The target is small ubiquitin-related modifier (SUMO) from bilaterian animals, a protein that cells attach to other proteins to regulate them. The site is a groove between an exposed β-strand and a neighbouring helix, with a hydrophobic floor and charged rims. Every structure and binding outcome described here was predicted by computer, and none was measured.

Target sequence: MADQSQASCKTTGNNNTATGPAPASSSEYIKLRVVGQDSNEVHFRVKFGTSMGKLKKSYADRMGVDVGSLRFLFDGRRINDEDTPKTLEIEEDDIIEVYQEQVGGHFVQ

Starting 86-residue minibinder: LEVIRKMKIGKLYDVQFKYSGGIIIENIAYLIAKDPRNGIYILREKYEGFLIFLRILKDGRVSIEFSDSPPIKIVKPEDIRVEQLN

Predicted complex (target, then binder):
């Protein structure tokens, strides 16, 4: 008998075997829409603690460009590598905008 | 990889590719063509309409090409998930 299962259950914290309500595992991930200048969107699923630097690199890899050539903005603010969806307060279906960083001089965006 | 081989033309799939650091790229797409002899499967993304070209390599890895992007990406079998939505 698992008389100590009460404490173990709290320690693990990941018991989504249809005991809880829907939505299934989507509560661990949020969807982000990363939109480039041509209105093309790449859809990502990330955890709230995921480094945004990893997302930036993944987007650049998907698009075949150098990550250093891109600027990522959320709500008009530049996204740093150490930011997370949690620290930026990103919600499901939020939009991240992507712009060129240093092509042909300096820009104000 | 058995899920990819069992895909049927006209069905809708949630196709997820795992990138480094737990990043997942998700595409909702219809299978529009397949050549199982060569391990080739072509999907059309539902909303933007770009093509996704999957090829199962002899070593079990999966080659991925997007019609709207230049590079081919190769992933391990554990880094691709496919689920039928209808």
């Amino acid at each position: 008998m698992a008389d100590q299962s009460q404490a173990s259950c709290k320690t693990t914290g990941n018991n989504n075997t249809a005991t809880g309500p829907a939505p299934a595992s989507s509560s661990e991930y949020i969807k982000l829409r990363v939109v480039g200048q041509d209105s093309n969107e790449v859809h990502f699923r990330v955890k709230f603690g995921t480094s945004m630097g990893k997302l930036k690199k993944s987007y650049a890899d998907r698009m075949g460009v150098d990550v250093g050539s891109l600027r990522f903005l959320f709500d008009g603010r530049r996204i740093n590598d150490e930011d997370t969806p949690k620290t930026l307060e990103i919600e499901e279906d939020d939009i991240i905008e992507v712009y060129q960083e240093q092509v042909g001089g300096h820009f104000v965006q | 990889l058995e899920v990819i081989r069992k895909m049927k033309i006209g069905k809708l799939y949630d196709v997820q590719f795992k990138y480094s650091g737990g990043i997942i790229i998700e595409n909702i797409a219809y299978l529009i063509a397949k050549d199982p002899r060569n391990g080739i499967y072509i999907l059309r993304e539902k909303y933007e309409g770009f093509l996704i070209f999957l090829r199962i390599l002899k070593d079990g890895r999966v080659s991925i090409e997007f019609s709207d992007s230049p590079p081919i990406k190769i992933v391990k079998p554990e880094d691709i998930r496919v689920e039928q939505l209808n």

The target's strand runs through Val42, His43, Phe44, Arg45 and Val46, and its helix presents Lys54, Leu55, Ser58, Asp61 and Arg62. In the starting model, the binder's second strand paired with that strand, while other binder residues met the end of the helix. Each candidate was a single edit to the current lead, meaning the best design up to that point, and was compared with it.

## Candidate 1: F66M

Phe66, on the binder's fifth strand, rested against target Arg62 and was replaced with methionine. Computed binding went down, and the starting design remained the current lead. The variant could not be placed reliably on the target, so its contacts are unknown. A flexible chain may support the arginine less well than a flat ring.

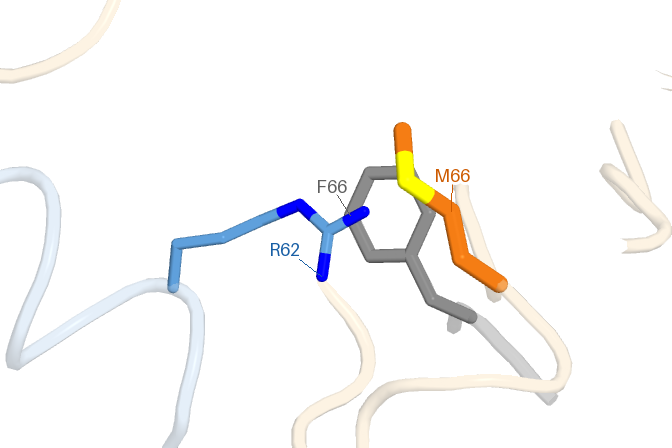
F66M is shown beside target Arg62, with the old side chain in gray, the new one in orange and the target's residue in blue. Each close-up shows one of several predicted models, with close polar atoms joined by dashes; the text counts only contacts that most of the models share.

## Candidate 2: Q16W

Gln16, on the binder's first strand, only grazed target Arg45 before it became tryptophan. The candidate scored below the current lead and was dropped. No dependable bound arrangement emerged, leaving no contacts to explain the result, though the bulky ring may have been hard to accommodate.

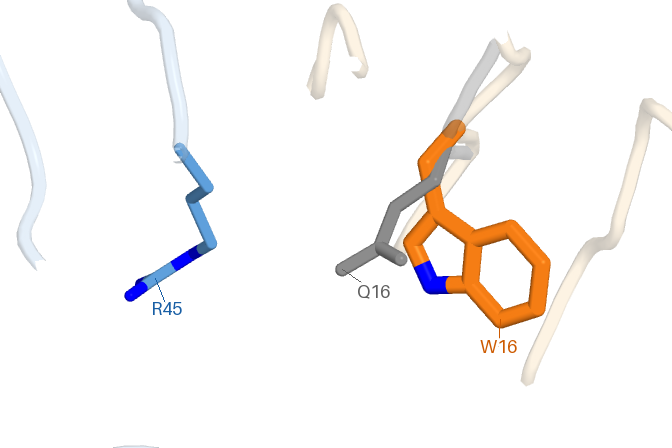
Q16W is shown near target Arg45, with the variant laid onto the earlier design's pose.

## Candidate 3: G21E

Glutamate replaced Gly21, a binder loop residue in faint contact with target Thr50 and Lys54. Computed binding went up sharply, and this design became the current lead.

Glu21 touched the same residues just as lightly, but the adjacent binder Gly22 gained a backbone hydrogen bond with target Lys47. Meanwhile, binder Glu26 and Lys73 lost their salt bridges to target Arg45 and Asp61, respectively, and binder Pro71 left target Gly64. The edit may have settled the loop in a shape that extends the strand pairing, and a negative charge near target Lys54 could also have helped.

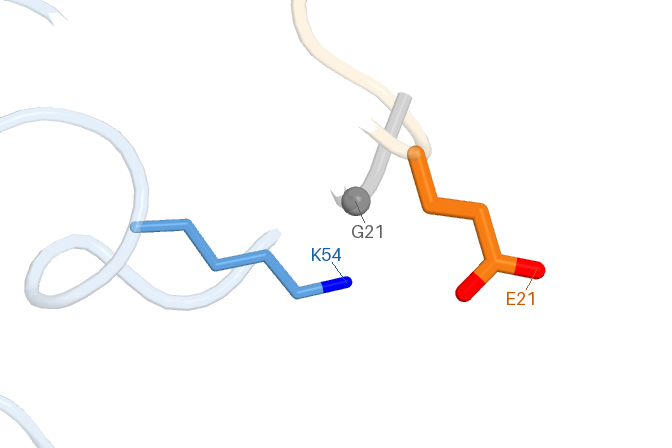
G21E is shown beside target Lys54.

## Candidate 4: S20P

Ser20, at the end of the binder's first strand, brushed target Ser58 and was changed to proline. The variant was predicted to bind far more weakly and was not kept.

Pro20 had no lasting contact with the target, and the backbone bond between binder Gly22 and target Lys47 disappeared. Binder Glu21 and Ser69 gained contact with target Lys54 and Met63, respectively, and binder Glu26 regained its salt bridge to target Arg45, but these did not compensate. Proline restricts the backbone and probably distorted the turn into the pairing strand.

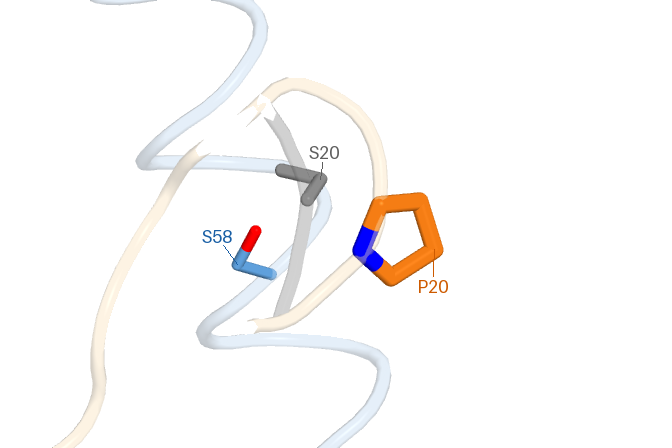
S20P is shown beside target Ser58.

## Candidate 5: E26R

Glu26, on the binder's second strand, shared a backbone hydrogen bond with target His43, and arginine reversed its charge. This candidate scored far below the current lead and was discarded. Arg26 kept the backbone bond and lay against target Lys31 and Arg45. Both are positively charged, so repulsion likely outweighed the added contact.

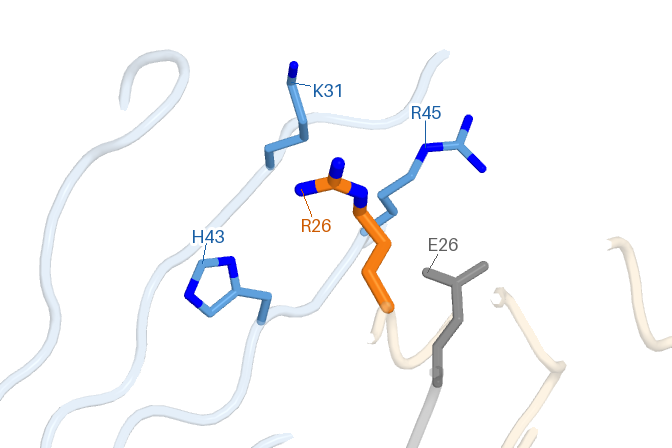
E26R is shown with target Lys31, His43 and Arg45.

## Candidate 6: F66I

Isoleucine took the place of binder Phe66, whose ring leaned on target Arg62. Predicted binding weakened, so phenylalanine stayed. Ile66 still reached Arg62, but binder Asp68 lost its salt bridge to that residue. A branched aliphatic side chain may be less able than a ring to hold the arginine where its other partners can use it.

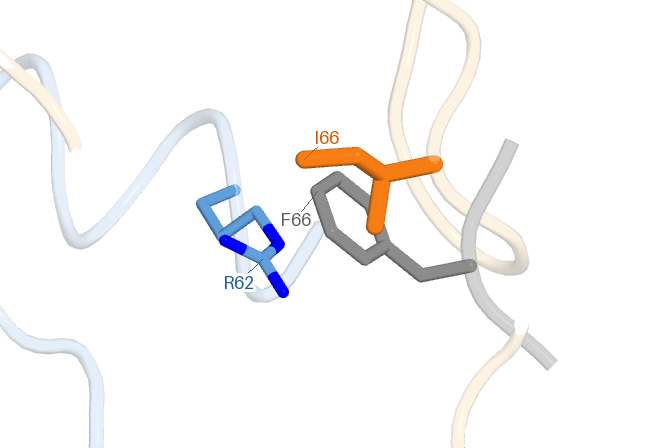
F66I is shown beside target Arg62.

## Candidate 7: I25H

Ile25, on the binder's second strand, sat in the groove against target Val42, Phe44 and Arg62. With histidine there, computed binding went down, and the edit was set aside.

His25 touched the same residues. Binder Glu26 recovered its salt bridge to target Arg45 and binder Pro71 met target Gly64, while binder Tyr19 lost contact with target Asp61. A polar ring probably suits this hydrophobic floor less well than isoleucine, even when it reaches the same neighbours.

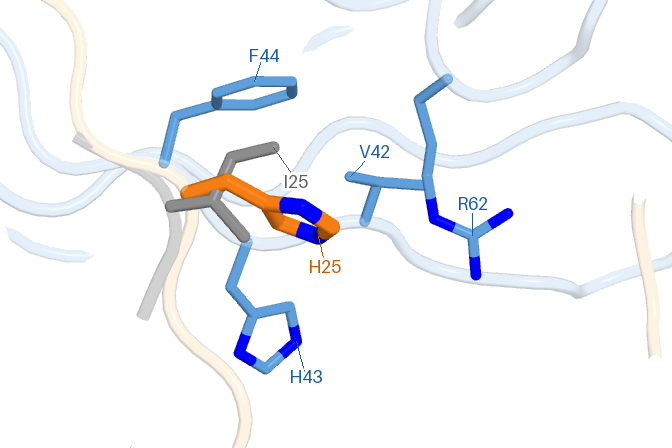
I25H is shown with target Val42, His43, Phe44 and Arg62.

## Candidate 8: G22K

Binder Gly22, in the loop before the second strand, used its backbone to hydrogen-bond with target Lys47 and Thr50. Changing it to lysine sent computed binding steeply down, and glycine was retained. The prediction gave no trustworthy placement for the variant. The turn may need backbone angles that favor glycine, or it may lack room for a long, positive side chain.

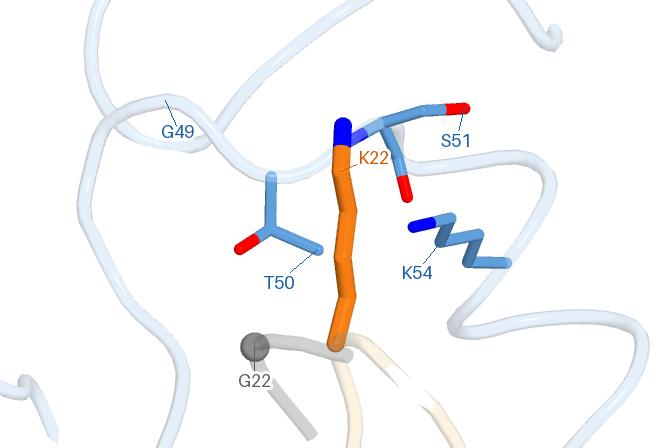
G22K is shown with target Gly49, Thr50, Ser51 and Lys54, with the variant laid onto the earlier design's pose.

## Candidate 9: I24R

Arginine was substituted for Ile24, a residue of the binder's second strand that lay against target Tyr29 and paired through its backbone with target Arg45. The candidate was predicted to bind more tightly and became the current lead.

Arg24 preserved both interactions. Elsewhere, binder Tyr19 gained a hydrogen bond to target Asp61 and contact with target Arg62, and binder Ile23 settled against target Ser58. Side chains alternate sides along a strand, so this position faces away from the groove floor. Arginine can plausibly lie along the target's tyrosine ring with its charge still in water, and the gain may partly reflect better seating against the helix.

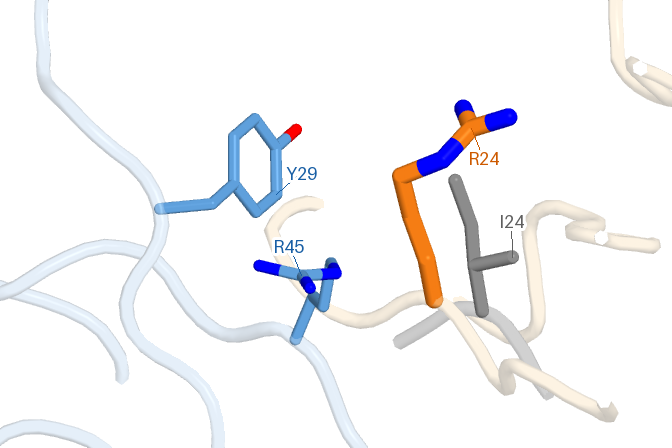
I24R is shown with target Tyr29 and Arg45.

## Candidate 10: K73E

Lys73, on the binder's sixth strand, had only marginal contact with target Asp61 when it was switched to glutamate. Computed binding fell a long way, and the edit was rejected.

Glu73 made no persistent target contact. Binder Tyr19 and Ile25 both lost their packing with target Arg62, and Tyr19 also lost its hydrogen bond to that residue's backbone. Placing a negative charge near target Asp61 probably disturbed the fit along this end of the helix.

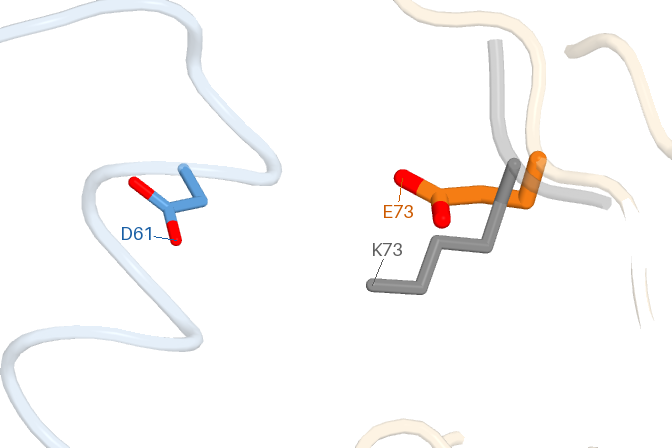
K73E is shown beside target Asp61.

## Candidate 11: I23N

Ile23, on the binder's second strand, was nestled among target Phe44, Val46, Thr50, Lys54, Leu55 and Ser58. Its asparagine variant scored far below the current lead and went no further. The complex could not be modelled with confidence. The likely cause is that a polar amide is costly to remove from water and fills a largely hydrophobic pocket poorly.

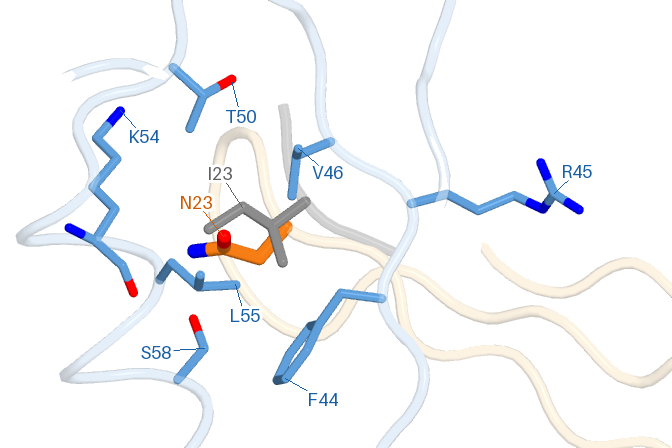
I23N is shown among target Phe44, Arg45, Val46, Thr50, Lys54, Leu55 and Ser58, with the variant laid onto the earlier design's pose.

## Candidate 12: Y47R

Tyr47, in a binder loop, had no consistent contact with the target and was exchanged for arginine. Computed binding went up, making this the current lead. Arg47 now lay against target Glu41. A long, positive side chain plausibly suits that acidic spot, although no salt bridge was seen.

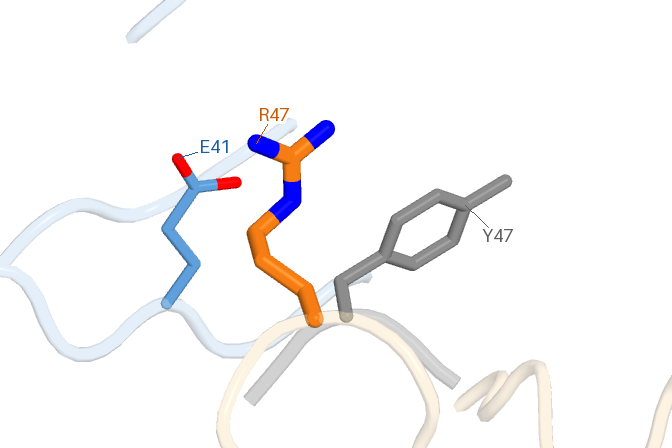
Y47R is shown beside target Glu41.

## Candidate 13: F66Y

Tyrosine added a hydroxyl to the ring of binder Phe66, next to target Arg62. Predicted binding was essentially unchanged, and the current lead stood. Tyr66 maintained the contact, though binder Ser69 lost a hydrogen bond to the same arginine. The aromatic ring appears to be the useful feature, with no net benefit from the hydroxyl.

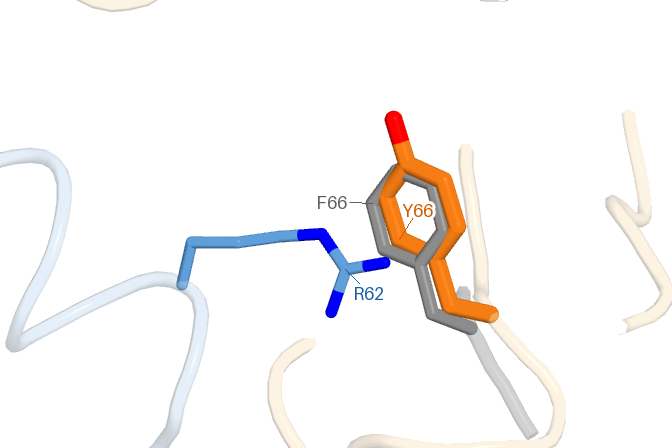
F66Y is shown beside target Arg62.

## Candidate 14: Y19F

Tyr19, on the binder's first strand, covered target Ser58, Asp61 and Arg62, and hydrogen-bonded to Asp61 and the backbone of Arg62. The phenylalanine variant scored about level with the current lead and was not adopted. Phe19 kept the packing without the hydrogen bonds. Those bonds may do little more than replace ones otherwise made with water.

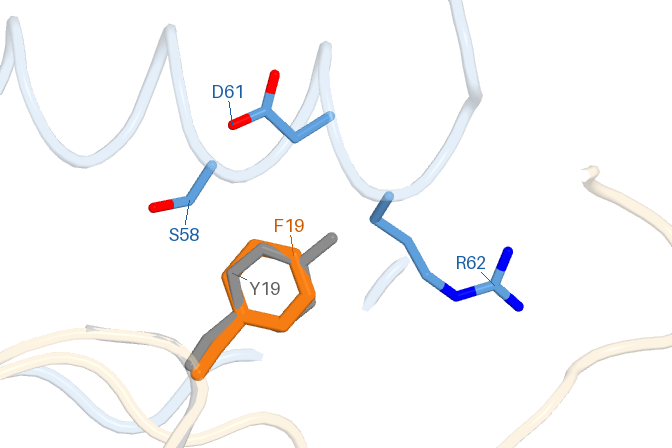
Y19F is shown with target Ser58, Asp61 and Arg62.

## Candidate 15: F66P

Proline was put into the binder's fifth strand in place of Phe66, which contacted target Arg62. The edit was expected to hurt binding and was left out. Pro66 still touched the arginine, but binder Ser69 lost a hydrogen bond to it, and binder Tyr19 no longer packed against target Asp61. Proline lacks both an aromatic face and a backbone NH, so it may have compromised the strand as well as the contact.

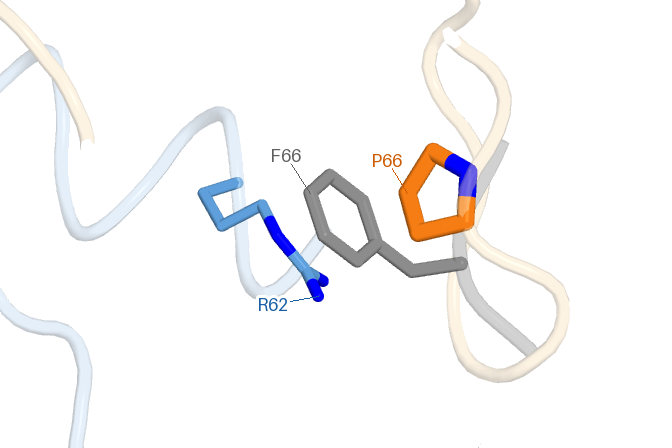
F66P is shown beside target Arg62.

## Candidate 16: E48Q

Binder loop residue Glu48 touched target Asn40 and hydrogen-bonded to the backbone of target Glu41. With glutamine in its place, computed binding held about steady, and the current lead was retained. Gln48 kept the hydrogen bond but not the Asn40 contact, and binder Ile23 lost contact with target Val46. The negative charge therefore seems dispensable here.

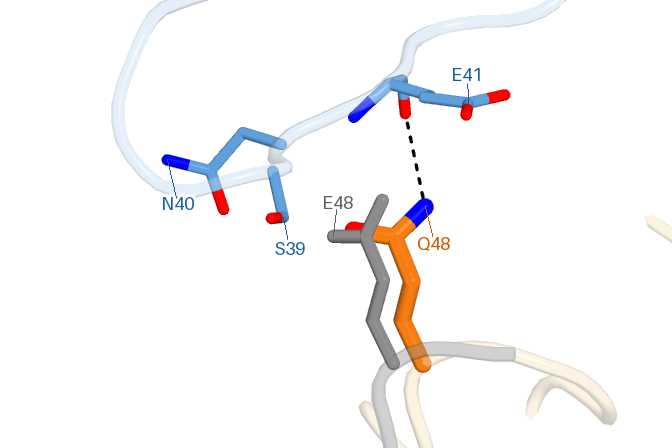
E48Q is shown with target Ser39, Asn40 and Glu41.

## Candidate 17: E26D

In the current lead, binder Glu26 formed salt bridges with target Lys31 and Arg45, alongside its backbone bond to target His43. Shortening it to aspartate gave a design predicted to bind more weakly, which was not carried forward. Asp26 kept the backbone bond and lay against Arg45 with that salt bridge intact, but the bridge to Lys31 was gone. The position appears to need glutamate's reach as well as its charge.

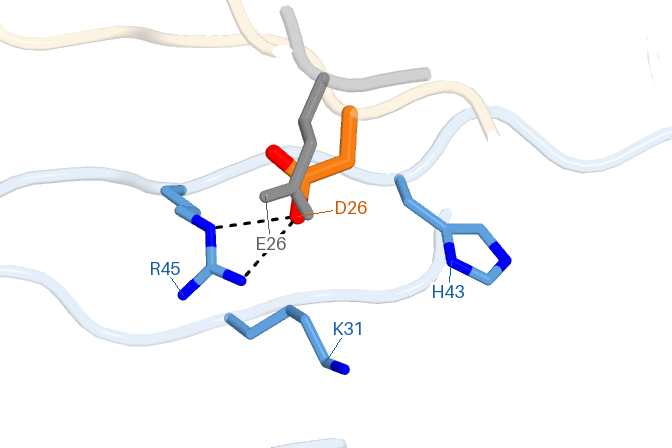
E26D is shown with target Lys31, His43 and Arg45.

## Candidate 18: E48T

Threonine replaced binder Glu48, the loop residue that reached target Asn40 and the backbone of target Glu41. The candidate scored below the current lead, so glutamate stayed. Thr48 had no stable contact with the target. Since glutamine was tolerated, threonine was probably too short to make the hydrogen bond.

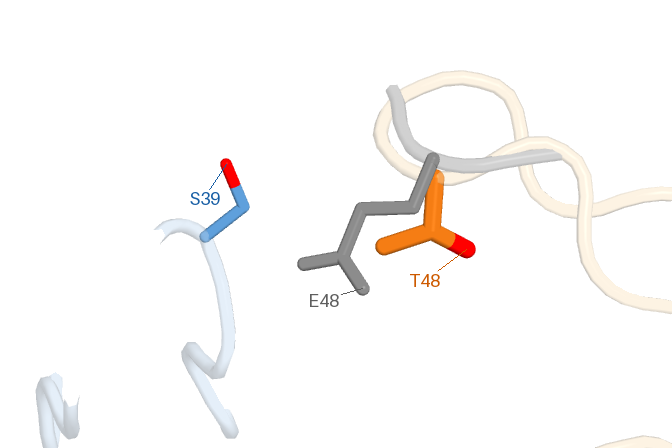
E48T is shown near target Ser39, with the old binder laid onto the new pose.

## Candidate 19: F66G

Glycine removed the side chain that binder Phe66 had held against target Arg62. Computed binding went down, and the current lead was unchanged. Gly66 made no regular target contact, and binder Tyr19 lost its packing with target Asp61, although binder Pro70 picked up target Met63. This fits the inference that the position needs an aromatic ring, since only tyrosine had matched phenylalanine.

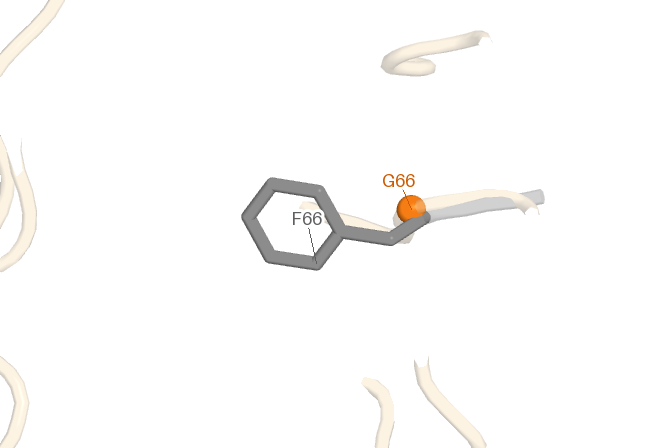
F66G is shown with the old binder laid onto the new pose and no target residue close enough to be drawn.

## The resulting design

The best design overall was candidate 12, which carried G21E, I24R and Y47R. It was predicted to bind far more tightly than the start, and its interface was modelled with confidence.

Final sequence: LEVIRKMKIGKLYDVQFKYSEGIRIENIAYLIAKDPRNGIYILREKREGFLIFLRILKDGRVSIEFSDSPPIKIVKPEDIRVEQLN

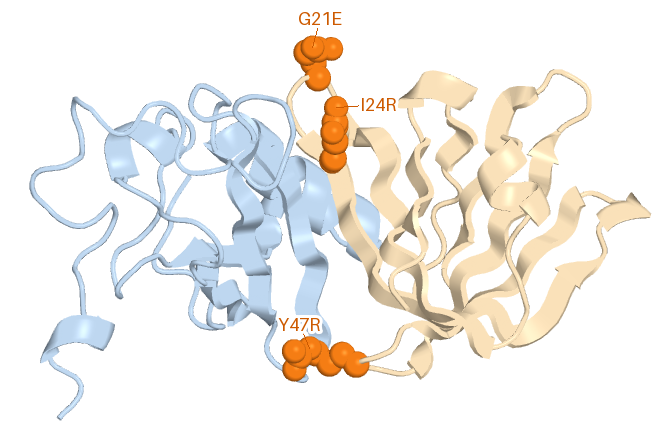
The whole final complex is shown with the target in pale blue, the binder in pale orange and the side chains that differ from the start as orange spheres.

## What this target wants from a binder

The predictions favor a binder that extends the target's sheet, with the backbones of binder residues 22, 24 and 26 bonded to target Lys47, Arg45 and His43. Binder positions 23 and 25 fill the groove and did better with hydrophobic isoleucine than with the polar alternatives tried. The turn leading into this strand fared best with serine at 20, glutamate at 21 and glycine at 22.

Against the helix, the models favor aromatic rings at binder positions 19 and 66, where phenylalanine and tyrosine served about equally. Around the rim they favor long polar side chains on the binder: Arg24 by target Tyr29, Glu26 between target Lys31 and Arg45, Arg47 by target Glu41, and glutamate or glutamine at 48 to reach the target's backbone.

Binder edits expected to hurt include polar residues in the groove, proline at 20, lysine at 22, tryptophan at 16, non-aromatic residues at 66 and shorter side chains at 26 or 48. The predictions also argue strongly against a positive charge at 26 or a negative one at 73, each of which would face like charge on the target.